# Minibinder variants against the RelE toxin

The target was the addiction module toxin RelE from Methylocella silvestris, or possibly one domain of it.

Target sequence: MKAYRTRSFQREAKNDGVSDEDCAEALRRAERGLIDADLGGCLIKQRIPRGNRGAAKGSSAIIFYKREEIAVYLHIFPKSGKANLTRSELEAYRAFAQELEKLTAEKFEELVAKKGWRELQI

Starting binder sequence: QLSESIYKPAIMMLDIAREAPDVRLDEEARERARALEEAAEEFRRSGGSSRSGDRLVRALRRFVDAYRRARERRER

Structure prediction before any mutation:
């Protein structure tokens, strides 16, 4: 399994106090079949607990997810404010996910390198 | 929050088309990619206004449709 974070996700997660280990644990739960919300089209929404603050204070993330293969963290919802995508926003993420899914491994890695997506240690 | 959610996948779609293309774009798809870029930039400059957001959604849908048609021609 390889996991990545987009540059914008890295920045937003840091600002929201979400650690790499917090993200890794959320993904490990998905690998065990514990998916908090299946959005279709290889998109999931997972809760990310924030350290010692308890699950009720955790953030949520939109993740491109193919079990046992690859994950890409795309968006973080902070614990305050909006917690769901609108229909138009979901359609936009689905369009991206569909095209991302169709890339060959070589093309995916070109995208990762050019856009500076960082690997997450699982 | 709302504004960032539509802007990010629009930029990500352009990234696929330009940085990791599996599909050669025809003239229509290239024009719609330029229109999508312009809509995304206006959205960012306006601070994510509702009107610019609606234009961004429409530009994105038009680009995705053109991109998909170009892919279908290649895969037939």

All structures and binding effects below were computed, and none was tested by experiment.

## 1. R68K

R68K was examined on the starting design, the first template, and greatly diminished predicted binding. Neither side chain held a steady target contact from this helix 3 position. Elsewhere, binder I16 lost target L100 and binder A20 lost target K107, but the contacts did not show why.

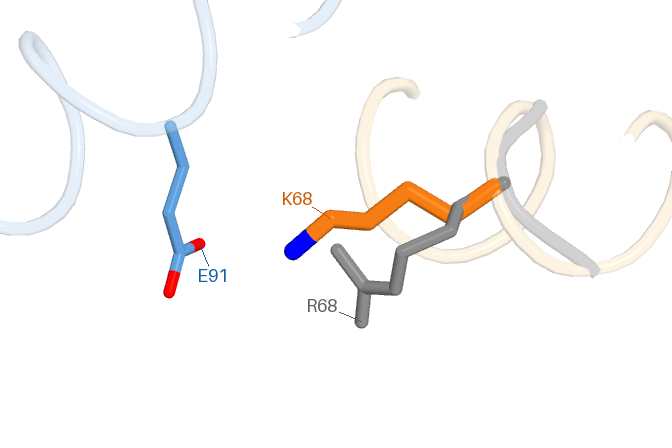
R68K near target E91, with the old binder laid onto the new pose, the old side chain gray, the new one orange and the target's residues blue. Here and below, any dashes link polar atoms that lie close in one sampled model; some don't hold up in repeat predictions, and the text doesn't count them.

## 2. R71K

R71K likely disfavored complex formation, and strongly. In helix 3, R71 had formed a salt bridge with target E99 and packed against target K102 despite their like charges. Lysine only grazed K102 and made no bridge, suggesting that arginine's reach and broad charged group mattered.

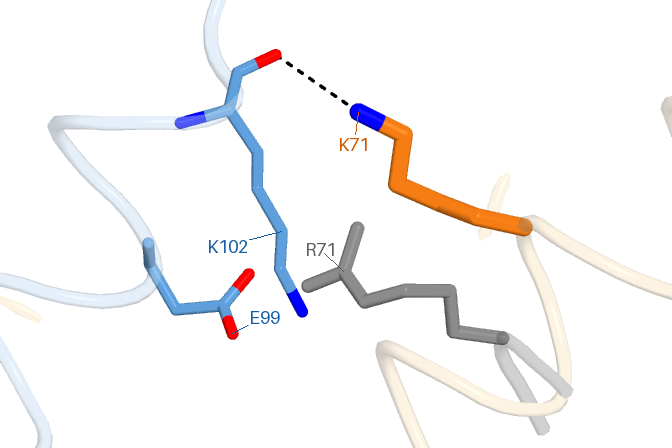
R71K with target E99 and K102.

## 3. L2K

After L2K, the binder likely bound far more loosely. L2, at the start of helix 1, had only brushed target T86, yet the variant could not be placed confidently on the target. So small a contact did not explain the loss.

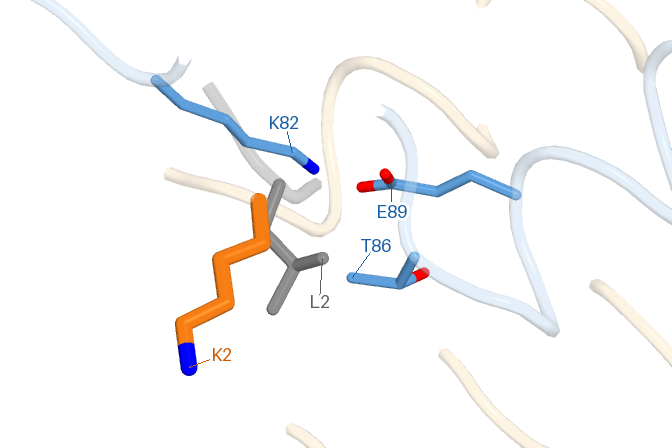
L2K with target K82, T86 and E89.

## 4. I6Y+K8H+A20W+V64L

Carrying I6Y+K8H+A20W+V64L, the binder was probably much weaker than the template. Binder I6 had packed on target S88 and E89. Binder K8 had made a salt bridge to target E12 and hydrogen bonds to target H75 and the L74 backbone. Neither replacement kept a steady contact, and the pose shifted. Binder W20 and L64 both reached target E99, which apparently did not compensate.

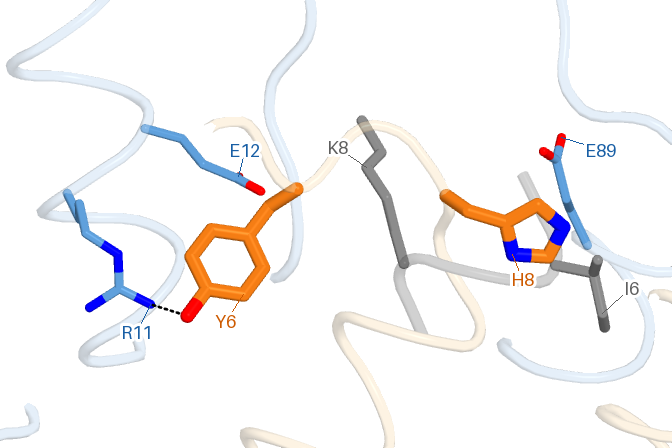
K8H and I6Y with target R11, E12 and E89, the old binder laid onto the new pose.

## 5. K8E+P9Y+M12R+D22N

Comparing K8E+P9Y+M12R+D22N with the template, predicted binding heavily favored the template. No reliable pose emerged. K8E reversed a charge that had paired with target E12, and M12R put a charge where methionine had met hydrophobic target L74 and F96. Either could have hurt, as could replacing P9 against target A92 and Y93, or D22 against target L103 and K107.

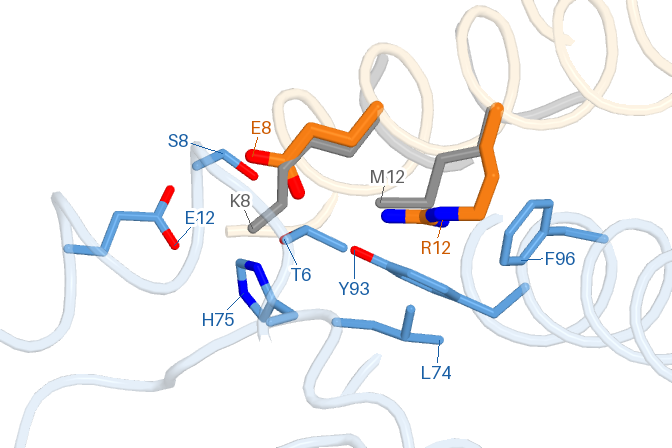
M12R and K8E laid onto the earlier pose, with target residues including E12, L74, H75 and F96.

## 6. L2Q

L2Q was examined next, and it diminished predicted binding. Glutamine gave up leucine's faint touch on target T86 and found no steady partner, a change too small to account clearly for the result.

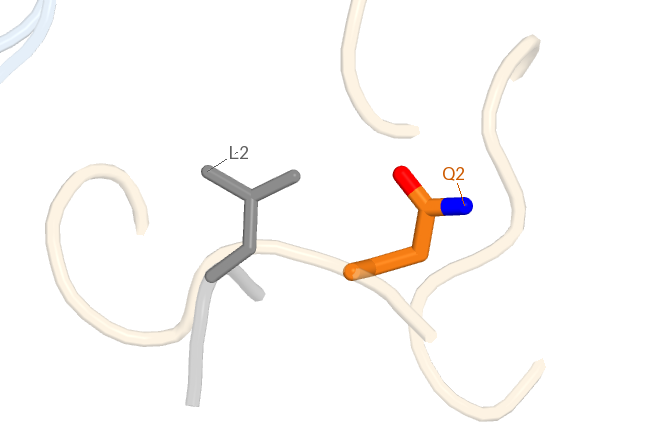
L2Q, with the old binder laid onto the new pose and no target residue close enough to draw.

## 7. M13F

M13F likely made complex formation much less favorable. In helix 1, methionine had packed on target A95, F96 and E99, and phenylalanine kept only F96 and E99. The rigid ring may have fitted poorly against this target helix. Gains elsewhere, including a salt bridge from binder D22 to target K107, did not rescue the variant.

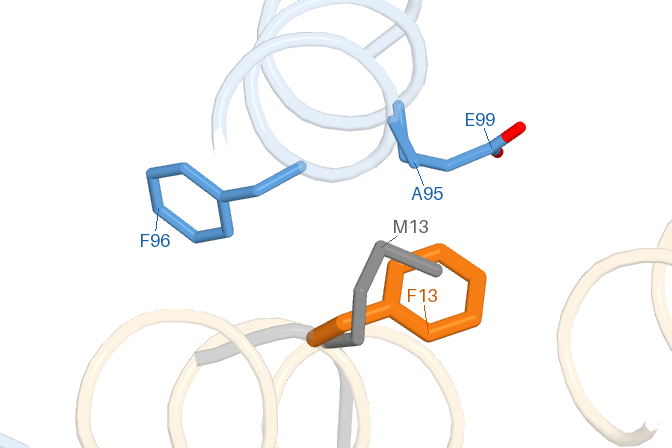
M13F with target A95, F96 and E99.

## 8. L2D

After L2D, the binder likely bound as before, and the template was unchanged. Aspartate packed on target K82 instead of brushing T86. A negative side chain may have suited that lysine's neighborhood better than a positive or neutral polar one, although no salt bridge appeared.

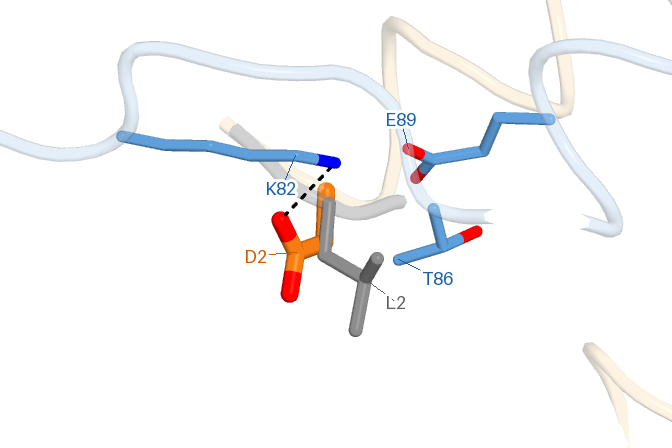
L2D with target K82, T86 and E89.

## 9. I6V+D15G+I16L+A20I

With I6V+D15G+I16L+A20I, the binder was probably far weaker than the template. Binder V6 no longer reached target S88, and binder L16 lost target L100. G15 replaced a salt bridge to target K115 with a backbone hydrogen bond, while I20 traded target L103 and K107 for E99. Thinner packing and glycine's tendency to loosen helices were both plausible causes.

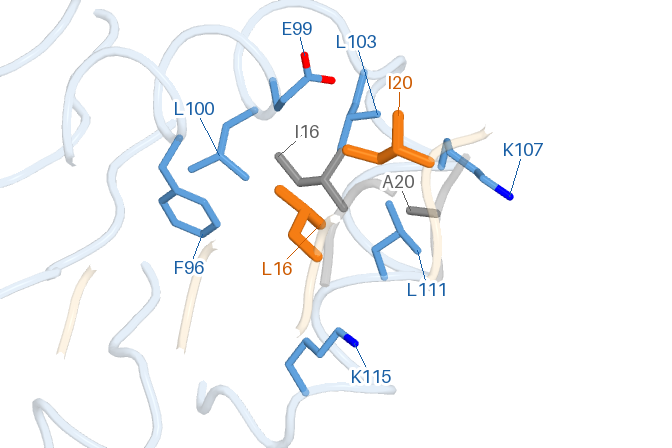
I16L and A20I with target residues including F96, E99, L100, L103 and K107.

## 10. Q1S+P9M

Between Q1S+P9M and the template, the predicted advantage lay with the template by a wide margin. Binder Q1 had no steady contact, whereas P9 had sat against target A92 and Y93. The variant had no dependable pose, so the contacts could not show which edit was responsible.

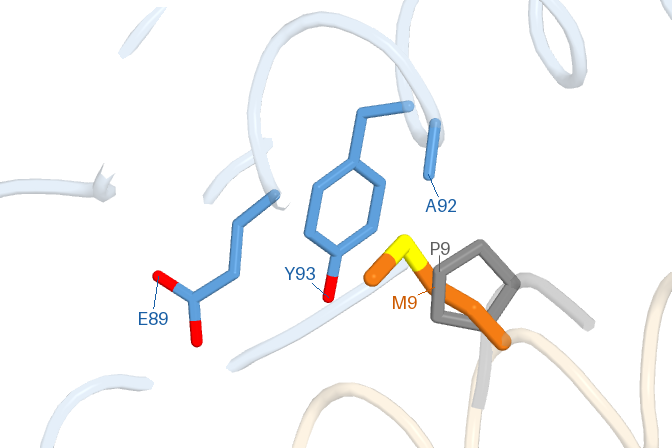
P9M with target E89, A92 and Y93.

## 11. M12F

M12F was examined alone and enhanced predicted binding, making this variant the new template. In helix 1, methionine had packed on target L74 and F96. Phenylalanine kept both and added target T6 and Y93. Its broad ring probably covered this largely hydrophobic, aromatic patch more fully.

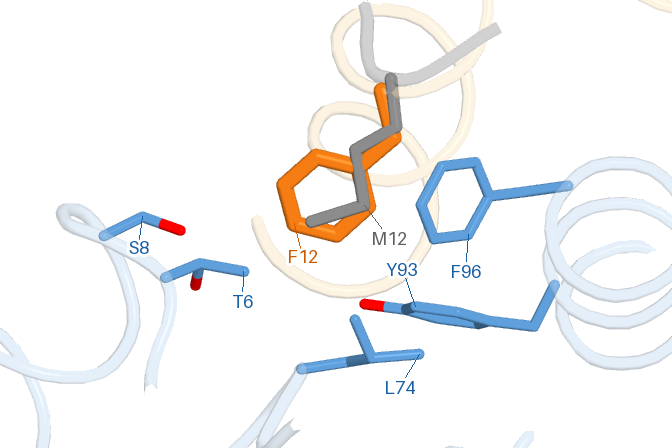
M12F with target T6, S8, L74, Y93 and F96.

## 12. D15A+L60F

D15A+L60F likely favored complex formation, and both edits were carried forward. Binder A15 still packed on target K115 but gave up the salt bridge. In helix 3, F60 extended leucine's contact with target A92 to A95. Small alanines leave room for a ring, and alanine at binder position 15 may have steadied helix 1, but neither edit was tested alone.

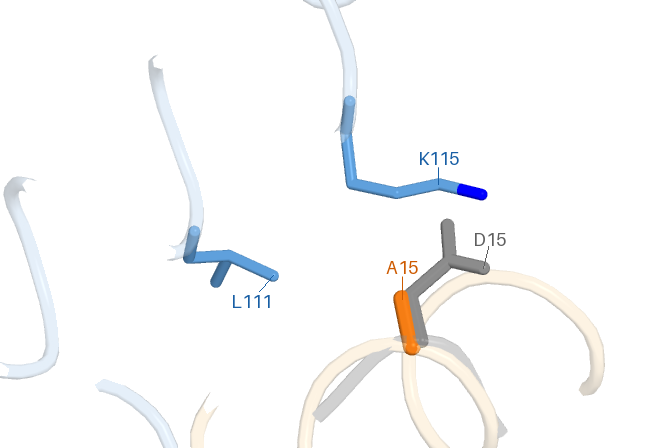
D15A with target L111 and K115.

## 13. L2V+M13L

After L2V+M13L, the binder likely bound much more loosely. Binder V2 grazed target T86 and S88, and L13 added target A95 to methionine's E99 contact. However, binder S3 lost its backbone hydrogen bond to target H75, and binder E4 and E19 lost packing on target K82 and K114. Helix 1 may have been less well seated.

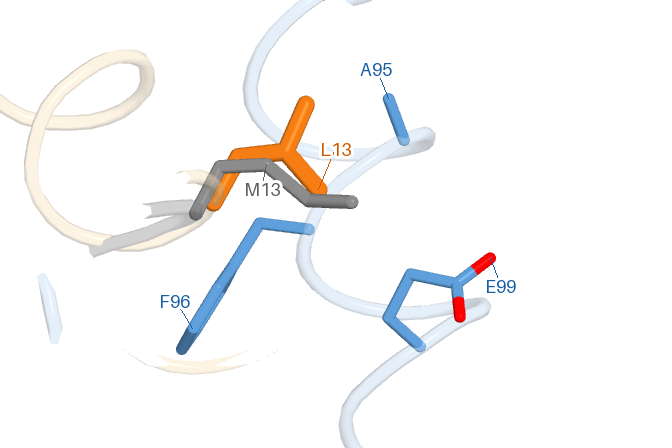
M13L with target A95, F96 and E99.

## 14. S3R+E4A+S5P+D22M

Carrying S3R+E4A+S5P+D22M, the binder was probably much weaker than the template. Binder R3 gained a salt bridge to target D16, and P5 packed on target H75, K82, L85 and E89. Against that, the backbone hydrogen bonds of binder S3 and S5 to target H75 and E89 disappeared, A4 lost target K82, and M22 left target L103. The new contacts apparently did not offset the losses.

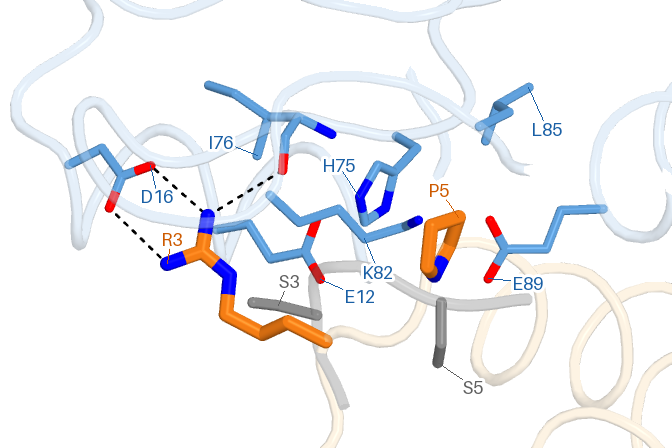
S5P and S3R with target residues including E12, D16, H75 and E89, the old binder laid onto the new pose.

## 15. L2V+P9M+M13L+V64A

For L2V+P9M+M13L+V64A against the template, the predicted advantage went to the variant, which became the new template. The pose shifted. Binder V2, at a position previously without steady contacts, packed on target H75, L85, E89 and Y93. M9 left proline's contact with target A92, kept Y93 and reached L74 and F96. L13 met target F96 and E99, while the smaller A64 only skimmed target A95.

Binder E4 also gained a salt bridge to target R11, and binder S5 a hydrogen bond to the target L74 backbone. L2V+M13L had fared badly on the same template, so adding P9M, V64A or both made the difference, perhaps by letting helix 1 reseat.

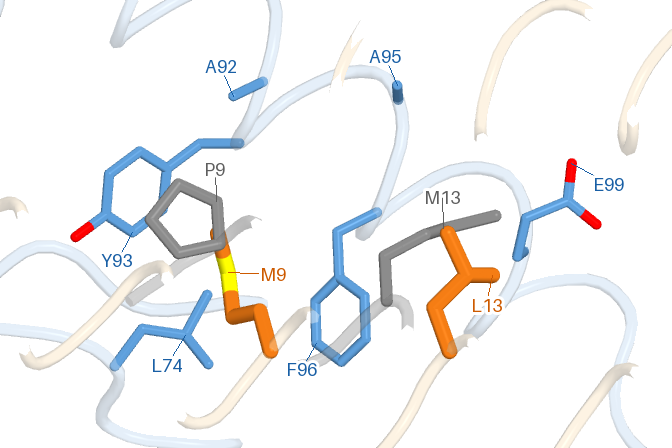
P9M and M13L with target L74, A92, Y93, A95, F96 and E99.

## 16. E38R

E38R was examined next and left predicted binding essentially unaffected, so it was not kept. Neither side chain made steady target contact from helix 2, which probably explained why the charge reversal was tolerated.

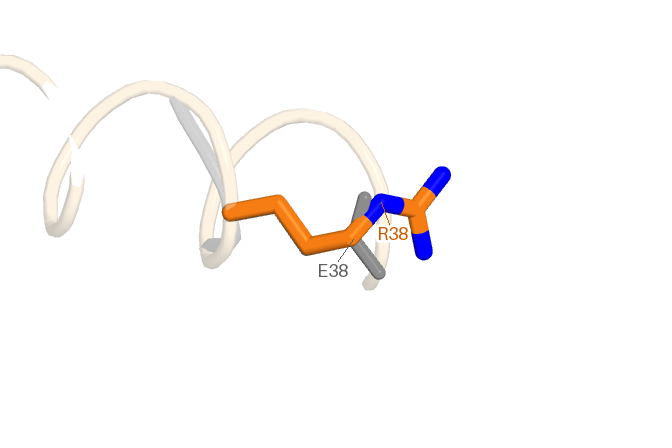
E38R, with no target residue close enough to draw.

## 17. R68K

R68K likely left complex formation unaffected on this template, and was not retained. Arginine had skimmed target Q98 and E99, and lysine packed on Q98. The same edit had been very costly in variant 1, so its effect seemed to depend on the surrounding sequence and pose.

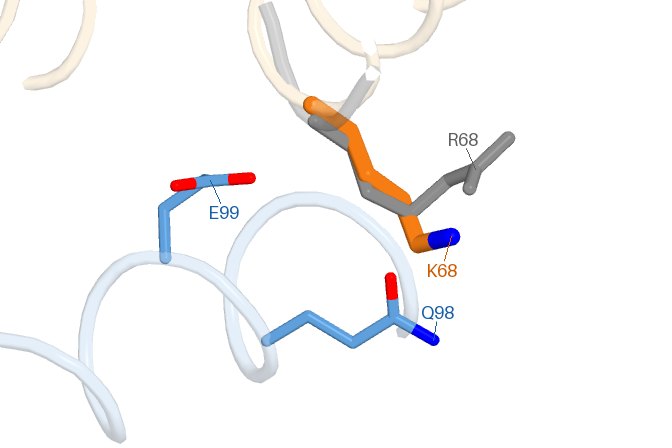
R68K with target Q98 and E99.

## 18. F60E+R68T

After F60E+R68T, the binder likely bound far more loosely, and no confident placement was found. Binder F60 had packed on target A92 and F96, whereas R68 had been peripheral. Putting a charge on that nonpolar surface was the likelier cause, though R68T was not tested separately.

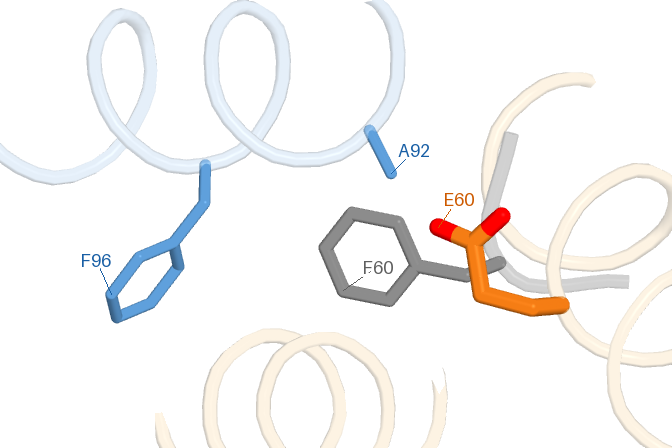
F60E with target A92 and F96.

## 19. R61A+R68K

With R61A+R68K, the binder was probably much weaker than the template. In helix 3, R61 had formed a salt bridge with target E91, hydrogen-bonded to target S88 and packed on both and on A92. Alanine kept none of this, while K68 again packed on target Q98. Since R68K alone had been neutral on this template, the loss pointed to R61A.

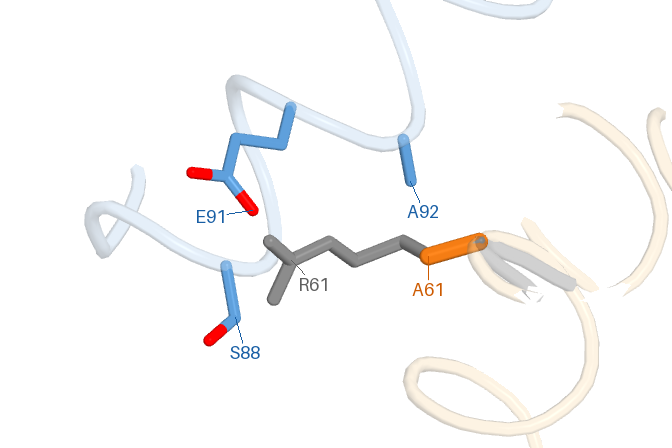
R61A with target S88, E91 and A92.

## Final design

The best design was variant 15, which differed from the start by L2V+P9M+M12F+M13L+D15A+L60F+V64A. Its predicted binding was far better than the starting design's, and its interface was modeled confidently.

Final binder sequence: QVSESIYKMAIFLLAIAREAPDVRLDEEARERARALEEAAEEFRRSGGSSRSGDRLVRAFRRFADAYRRARERRER

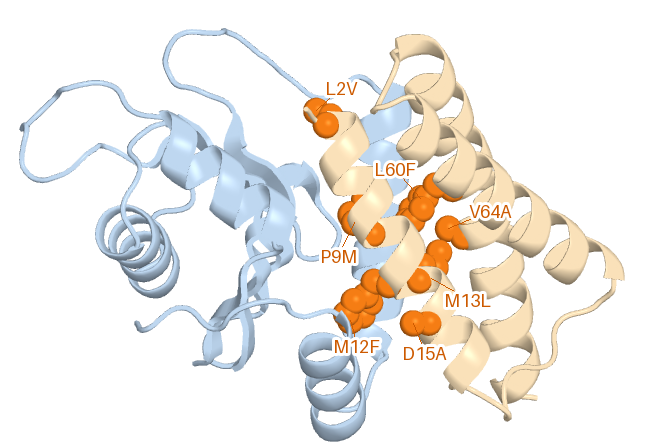
The final complex, with the target pale blue, the binder pale orange and side chains that differ from the start shown as orange spheres.

## What the target wanted

The predictions favored a hydrophobic center around target L74, Y93 and F96, covered by binder M9, F12, L13 and F60. An aromatic ring at position 12 was the only improvement isolated to one edit. In the final pose it lay against target F96, L100, L111, V112, K115 and W117. Nonpolar binder V2, I6 and I16 extended the packing, although V2, M9 and L13 had succeeded only together, alongside V64A.

At the edges, the predictions favored arginine at binder positions 61 and 71, paired with target E91 and E99. Acidic binder E4 met target R11, and E19 met target K107 and K114. Binder S5 supplied hydrogen bonds to target Y93 and the L74 backbone.

The models argued against shortening either arginine and, on the starting design, against phenylalanine at binder position 13 and lysine or glutamine at position 2. Charges at positions 12 and 60 also looked unfavorable, though they were tried only with other edits. New contacts alone did not ensure better predicted binding, and an edit's effect could change with the template.